# Designing a nanobody against the small subunit of a Fusobacteriaceae glycerol dehydratase reactivation factor

Target sequence: MDNRPNITLFCSDNIDREYINEILWGIEEEEIPYLLKIVPSKEVVKENYVSGTLEIGIGVLENGDALLTTRKYDKEYIQKANIFVEKNKLRDLGSNGARLVKGLPLR

Starting nanobody (numbered sequentially, like the target): QVQLQESGGGLVQAGGSLRLSCAASGRTSSIAAMGWFRKAPGKEREFVAAIIYAGGRIYYADSVKGRFAFSRDNAKNTVYLQMNSLKPEDTAVYYCVASREVLWPEIKKDDFDYWGQGTQVTVSS

Predicted complex (target, then binder):
């Protein structure tokens, strides 16, 4: 088990990668390591990005929805922001992923 | 699924410059990072430079900082390595590399799944 990151982010491979910059910068500001995977769109499902030992994850779907969740959360996501039309919320979504790792209040 | 093709290598006198190019083809939308490694005879492969596409951070080996400049053309999924002030110790086969995964903040040699065939750079005295 070489689980080194605290957050896993799966991004659909039909998303231009610069649309997720603010999400990643939000995580980086909180100084939490992450694993980013670019995967086929059908693989961006909660069962994949919060499976096994992955407790906190972000999925960026082909429709642009970025979903923050935890493995044990009983709904699909804790927080959602669309990368195309809600750009101003992306930094906080990333930061909140990291703050979940640290046990801090969400923004 | 990703193919990498290097070009731009050659023979140059010390102090000279070369520009390497690497074009990615195939499933290029899945690329999360690209970069360059080099191998000199009798030495292990050495990290030179890399970019994480998301976030845009560029990393350089200490031995090339200030002399080499990494850039990319997003429209073409092509990366470039501008090599200035070349020294005989820069002589090596230069390999383009790519990965579909990124571990932040550390980028390691073993993180790259795709390797080009390499292009020779020879720096004469």
């Amino acid at each position: 088990m070489d689980n080194r990151p605290n957050i896993t982010l799966f991004c659909s491979d039909n998303i231009d990668r610069e649309y997720i910059n603010e999400i990643l910068w939000g995580i980086e500001e909180e100084e939490i390591p992450y694993l980013l995977k670019i995967v086929p769109s059908k693989e961006v499902v909660k069962e994949n990005y919060v499976s096994g030992t992955l407790e906190i994850g972000i999925g960026v779907l082909e429709n642009g929805d970025a979903l923050l969740t935890t493995r044990k959360y009983d709904k699909e996501y804790i927080q959602k922001a669309n990368i195309f039309v809600e750009k101003n919320k992306l930094r906080d979504l990333g930061s909140n992923g990291a703050r979940l790792v640290k046990g801090l209040p969400l923004r | 699924q990703v193919q990498l093709q290097e070009s731009g290598g050659g023979l140059v006198q010390a102090g000279g410059s070369l520009r390497l190019s690497c074009a990615a083809s195939g499933r290029t939308s899945s690329i999360a990072a690209m970069g360059w490694f080099r191998k000199a005879p009798g030495k292990e492969r050495e990290f030179v430079a890399a970019i994480i596409y998301a976030g845009g951070r560029i990393y350089y080996a200490d031995s090339v900082k200030g002399r080499f400049a990494f850039s990319r053309d997003n429209a073409k999924n092509t990366v470039y390595l501008q090599m200035n002030s070349l020294k005989p110790e820069d002589t090596a086969v230069y390999y383009c590399v790519a990965s579909r995964e990124v571990l932040w903040p550390e980028i390691k040699k073993d993180d790259f799944d795709y390797w080009g065939q390499g292009t020779q750079v020879t720096v004469s005295s």

All structures and binding outcomes here are computed predictions, with no experiment behind them.

## Step 1. What does p.Ile31Leu/p.Pro105Ser do to the starting nanobody?

Prediction: Affinity is expected to fall sharply, so the start remains the parent sequence, the design each step builds on. In CDR1, Leu31 keeps the backbone hydrogen bond to target Arg17. In CDR3, Ser105 still meets target Pro33, but neighbouring Trp104 loses its packing on target Ile32 and Pro33, and Leu103 leaves target Leu35. Proline's rigid ring may have held this loop in shape.

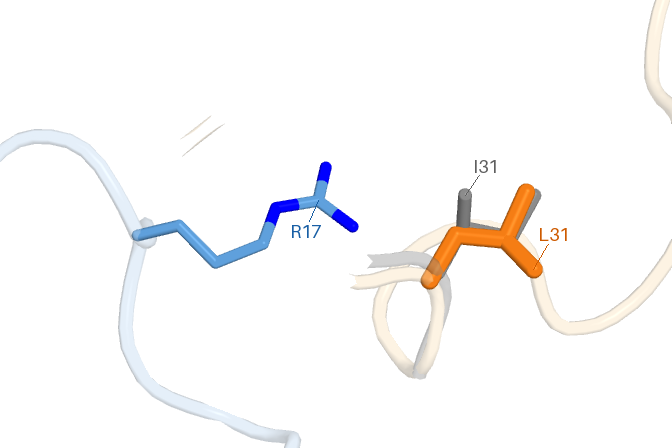
Position 31 (p.Ile31Leu) beside Arg17, with the old side chain gray, the new one orange and target residues blue. Here and below, any dashes link polar atoms that lie close in one sampled model; only those that persist from model to model count as bonds in the text.

## Step 2. How does p.Thr28Asp/p.Arg100Leu fare?

Prediction: Expected affinity holds steady, and neither change is kept. Asp28 loses the backbone bond to target Arg17, while binder Ser30 replaces Ser29 in bonding to target Asp13. Leu100 still pairs with target Ile38 through its backbone, which needs no arginine side chain.

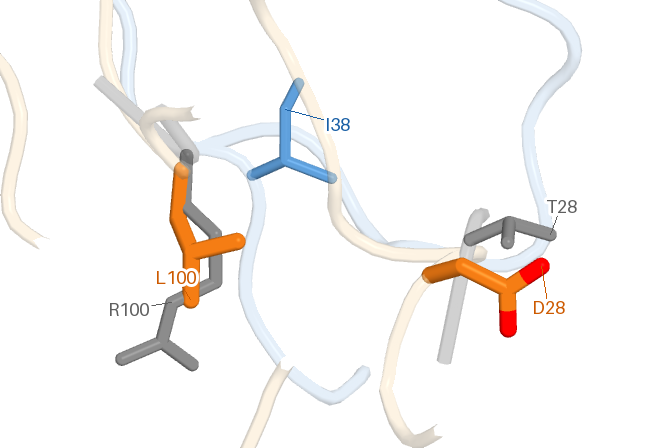
Changes p.Arg100Leu/p.Thr28Asp, with target Ile38.

## Step 3. What follows from p.Tyr53Leu/p.Lys108Asn?

Prediction: The pair is expected to enhance affinity and becomes the parent sequence. In CDR2, Leu53 lies against target Arg17, as tyrosine did, and may fit its aliphatic stem better. Position 108 has no lasting target contact before or after, but its contribution cannot be excluded.

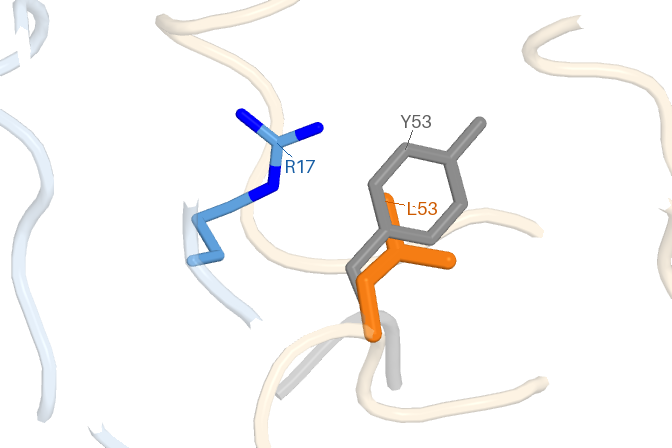
Change p.Tyr53Leu beside target Arg17.

## Step 4. What happens with p.Leu53Ile/p.Val102His?

Prediction: Predicted affinity falls, and the parent sequence stands. Ile53 still touches target Arg17. His102 keeps the backbone pairing with target Leu36 but loses valine's packing there, and binder Ala32 leaves target Ile38. A larger, polar ring may suit this hydrophobic strand surface poorly.

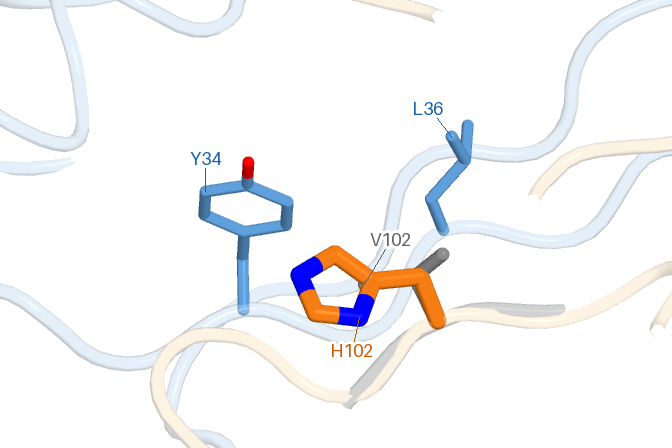
Change p.Val102His with target Tyr34 and Leu36.

## Step 5. What is the effect of p.Arg27Glu/p.Ser30Lys?

Prediction: These changes are expected to reduce affinity and are dropped. Glu27 replaces a salt bridge partner of target Asp13 with a like charge. Lys30, like serine, only grazes the target, and binder Ser29 loses its bond to the Asp13 backbone. Either loss could matter.

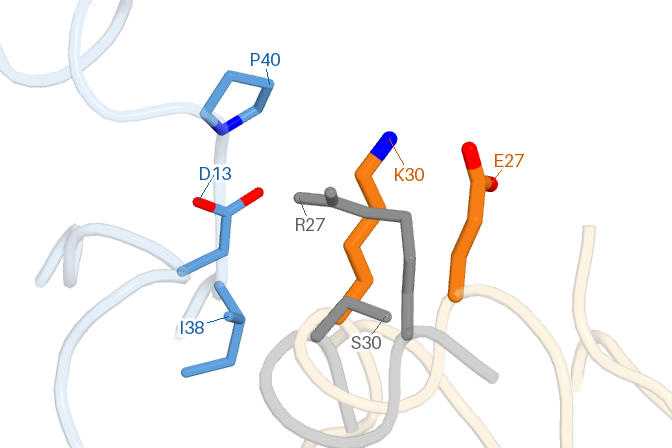
Changes p.Ser30Lys/p.Arg27Glu near target Asp13, Ile38 and Pro40.

## Step 6. Where does p.Ser30Lys/p.Val102Glu lead?

Prediction: Predicted affinity drops steeply, so both are discarded. Glu102 keeps its contacts with target Leu36 and adds a salt bridge to target Arg17, while Lys30 stays peripheral. However, binder Thr28 and Ile31 lose their bonds to Arg17, and Ser29 its bond to target Asp13. The glutamate may draw Arg17 away from CDR1, or the lysine may disturb that loop.

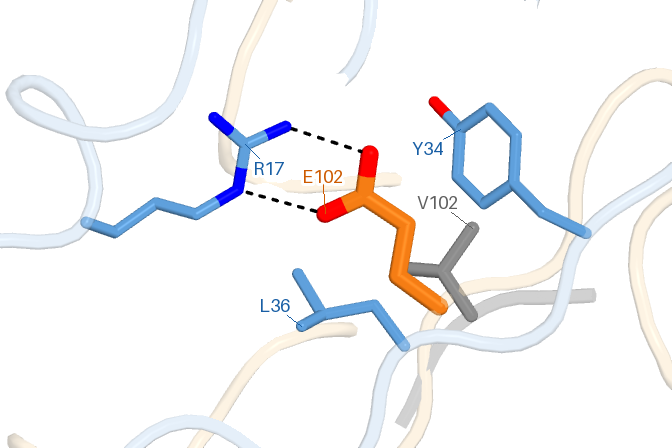
Change p.Val102Glu with target Arg17, Tyr34 and Leu36.

## Step 7. What comes of p.Ser29Gln/p.Ala32Trp?

Prediction: The pair is expected to reduce affinity greatly and is set aside. Where alanine touched target Ile38, Trp32 also reaches Arg17, Ile20 and Leu36. Yet Gln29 loses serine's bonds to target Asp13 and Arg17, and binder Gly55 loses its bond to target Asn21. The bulky ring may wedge the partners apart.

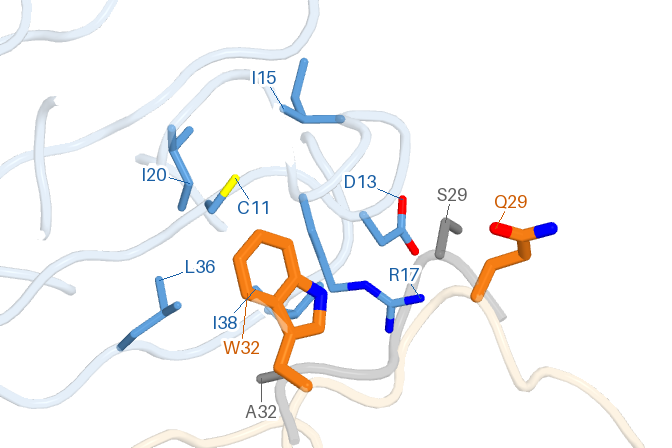
Changes p.Ala32Trp/p.Ser29Gln among target residues including Asp13, Arg17, Ile20, Leu36 and Ile38.

## Step 8. How does p.Val102Ser/p.Leu103Glu compare with the parent sequence?

Prediction: Expected affinity is about level, and the parent sequence stays. Ser102 retains backbone pairing with target Leu36 without packing on it. Glu103 keeps target Leu35 but loses Pro5. A salt bridge from binder Glu101 to target Lys37 may compensate, although binder Arg72 approaches the like-charged target Arg17.

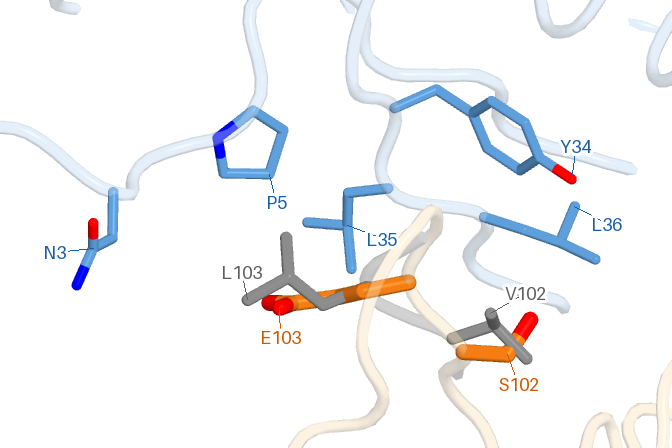
Changes p.Leu103Glu/p.Val102Ser near target Pro5, Tyr34, Leu35 and Leu36.

## Step 9. What does p.Ile31Ser/p.Val102Ile do?

Prediction: Predicted affinity scarcely moves, and neither change is adopted. Ser31 preserves the backbone bond to target Arg17, which evidently needs no hydrophobic side chain. Ile102, branched like valine, keeps both pairing and packing with target Leu36.

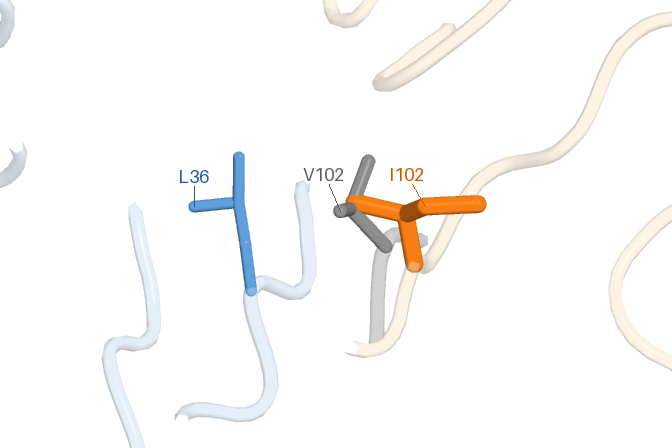
Change p.Val102Ile beside target Leu36.

## Step 10. What happens with p.Ile31Tyr/p.Ala54Trp?

Prediction: Affinity is expected to stay similar, leaving the parent sequence in place. Tyr31 loses its bond to target Arg17, and Trp54 gives up alanine's packing on target Arg17 and Ile20. Binder Arg27, Thr28 and Gly55 also lose polar contacts. New packing by binder Leu53 on target Ile20 and Asn21, and by Ala32 on target Leu36, may offset this.

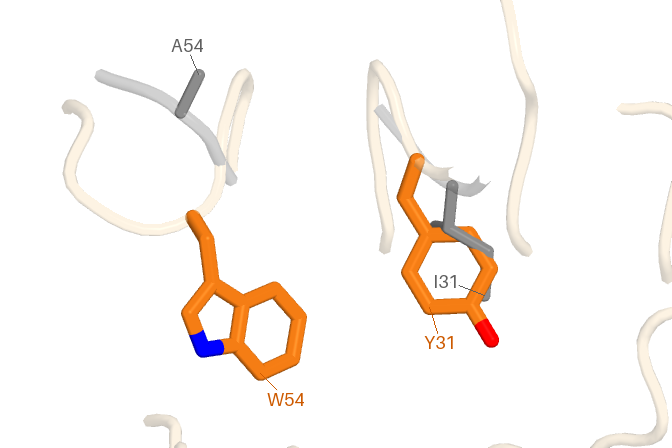
Changes p.Ala54Trp/p.Ile31Tyr, with the old binder laid onto the new pose and no target residue close enough to draw.

## Step 11. How does p.Gly55Ala/p.Arg57His fare?

Prediction: Predicted affinity rises, making this the new parent sequence. Both changes are in CDR2, facing the target helix. Ala55 trades glycine's backbone bonds to target Asn21 and Trp25 for light contacts along the helix. His57 replaces a salt bridge to target Glu28 with a hydrogen bond and packing. A closer fit may outweigh the lost charge pair.

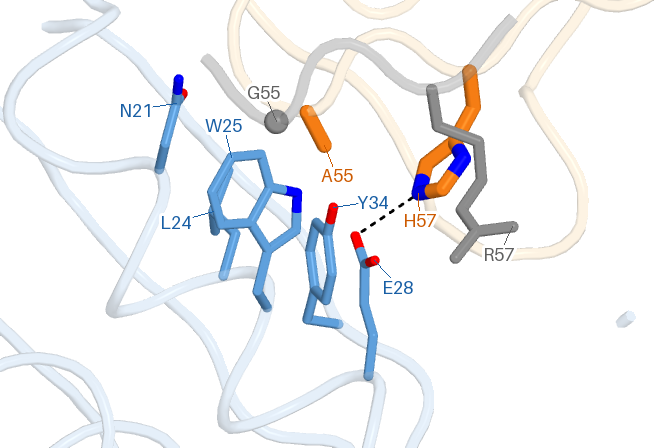
Changes p.Gly55Ala/p.Arg57His with target Asn21, Leu24, Trp25, Glu28 and Tyr34.

## Step 12. What is the effect of p.Ser29Ala/p.Val102Phe?

Prediction: The pair is expected to reduce affinity and is not kept. Ala29 lacks the hydroxyl that bonded to the backbone of target Asp13. Phe102 maintains pairing with target Leu36 but loses the packing, as histidine did, suggesting that rings fit poorly here.

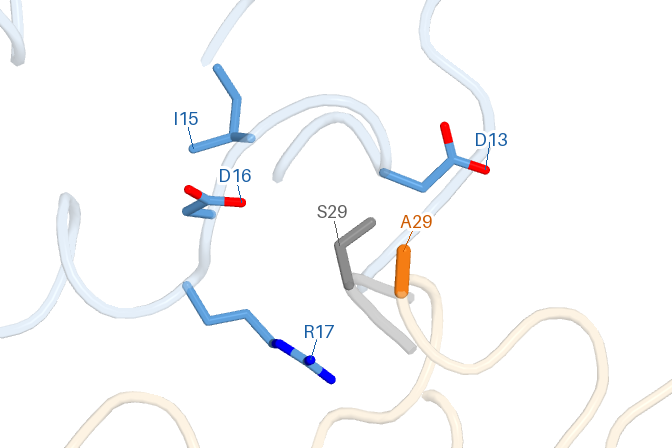
Change p.Ser29Ala near target Asp13, Ile15, Asp16 and Arg17.

## Step 13. What follows from p.Ile31Val/p.Pro105Ser?

Prediction: Predicted affinity falls sharply, and the parent sequence stands. Val31 still bonds to target Arg17 and Ser105 still touches target Pro33, so contacts do not explain the drop. Since position 31 tolerated serine and tyrosine in other pairs, the proline replacement shared with step 1 is the likelier cause.

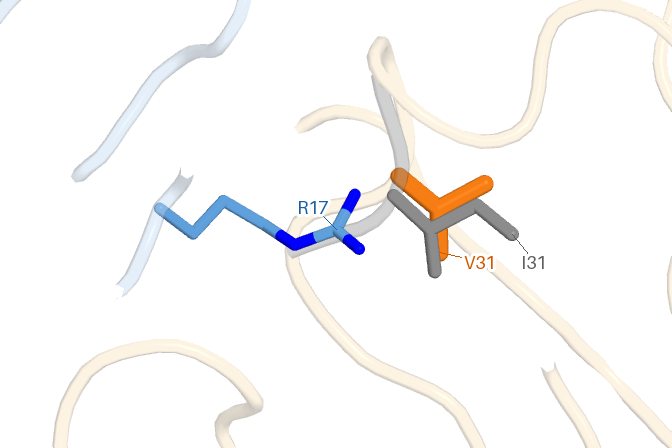
Change p.Ile31Val beside target Arg17.

## Step 14. Where does p.His57Arg/p.Pro105Gly lead?

Prediction: Expected affinity falls, so both changes are dropped. Arg57 restores the salt bridge to target Glu28 at the cost of histidine's packing. Gly105 loses contact with target Pro33 and probably makes CDR3 more flexible.

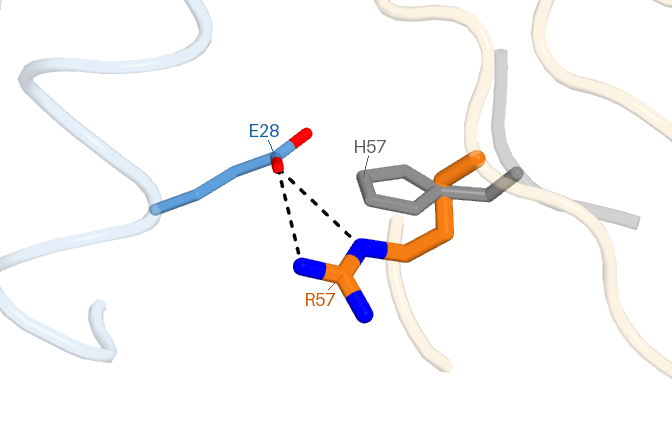
Change p.His57Arg beside target Glu28.

## Step 15. What comes of p.Arg27Gly/p.Leu103Phe?

Prediction: Predicted affinity is essentially unchanged, and neither is carried forward. Phe103 rests on target Leu35, as leucine did. Gly27 gives up the salt bridge to target Asp13, so that bridge appears dispensable. The fall in step 5 may instead reflect charge repulsion or binder Lys30.

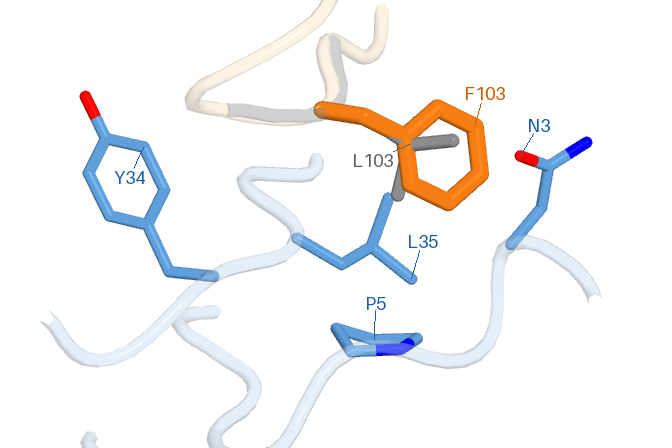
Change p.Leu103Phe with target Asn3, Pro5, Tyr34 and Leu35.

## Step 16. What does p.Leu53Tyr/p.Ala55Phe do?

Prediction: The pair is expected to reduce affinity markedly and is discarded. Tyr53 adds a hydrogen bond to its packing on target Arg17. Phe55 goes beyond alanine's light touch, packing on target Leu24 and Glu28 and bonding through its backbone to Asn21. These gains do not explain the result, though two rings might crowd the helix.

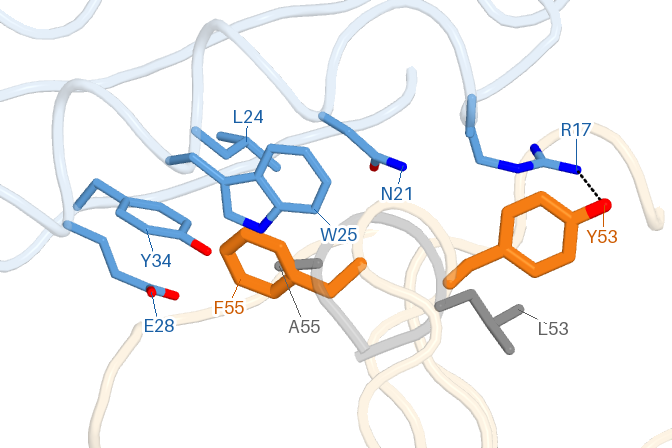
Changes p.Ala55Phe/p.Leu53Tyr with target Arg17, Asn21, Leu24, Trp25, Glu28 and Tyr34.

## Step 17. What happens with p.Ile31Met/p.Leu103Arg?

Prediction: Predicted affinity rises, and both changes are kept. Met31 retains the backbone bond to target Arg17, Arg103 still lies on target Leu35, and binder Trp104 regains packing on target Glu31. Arginine's positive charge may suit this acidic target, although it forms no salt bridge and neither change is tested alone.

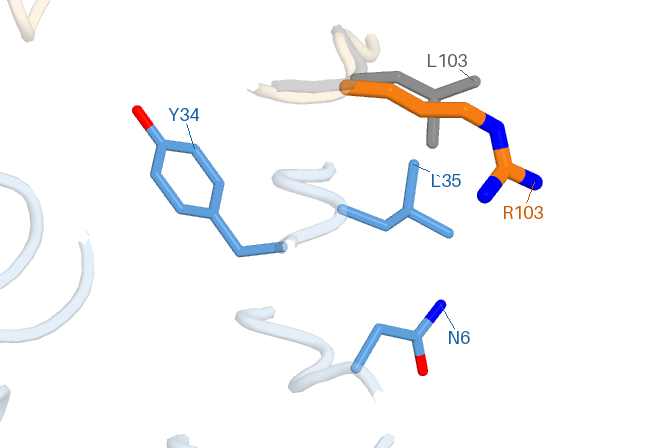
Change p.Leu103Arg with target Asn6, Tyr34 and Leu35.

## What this target wants from a binder

The best design carries p.Ile31Met/p.Tyr53Leu/p.Gly55Ala/p.Arg57His/p.Leu103Arg/p.Lys108Asn. It has a confidently modelled interface and far higher predicted affinity than the start.

Final sequence: QVQLQESGGGLVQAGGSLRLSCAASGRTSSMAAMGWFRKAPGKEREFVAAIILAAGHIYYADSVKGRFAFSRDNAKNTVYLQMNSLKPEDTAVYYCVASREVRWPEINKDDFDYWGQGTQVTVSS

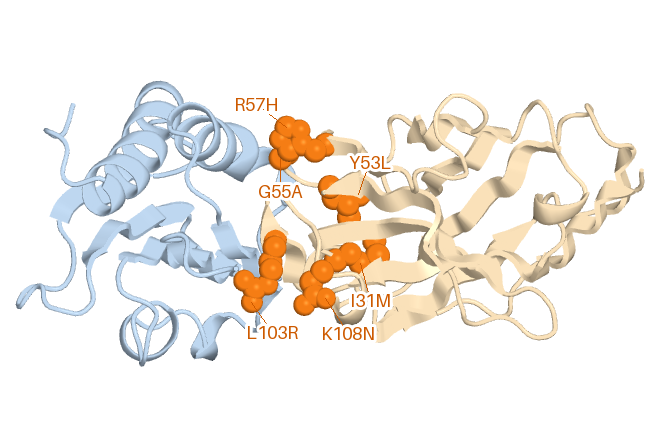
The final complex, with the target pale blue, the binder pale orange and side chains that differ from the start as orange spheres.

Because every step pairs two changes, preferences at single positions are inferences.

Along the target strand, the predictions favor CDR3 backbone pairing from binder positions 100, 102 and 104 to target Ile38, Leu36 and Tyr34. Binder Glu101 bridges to target Lys37, and Trp104 packs broadly from target Glu28 to Tyr34; neither is varied. Position 102 suits valine, isoleucine or serine, while 103 accepts varied long side chains, with arginine in the best design. Pro105 is worth keeping, since predicted affinity falls whenever it is replaced.

Against the target helix, the predictions favor modest CDR2 side chains: Leu53 on target Arg17, Ala55 by target Leu24 and Trp25, and His57 on target Glu28. In CDR1, they favor Ser29 and a backbone free to bond with target Arg17.

The predictions argue against lysine at binder position 30, glutamate at 27 or 102, and bulky rings at 32, 55 or 102, even where these add contacts.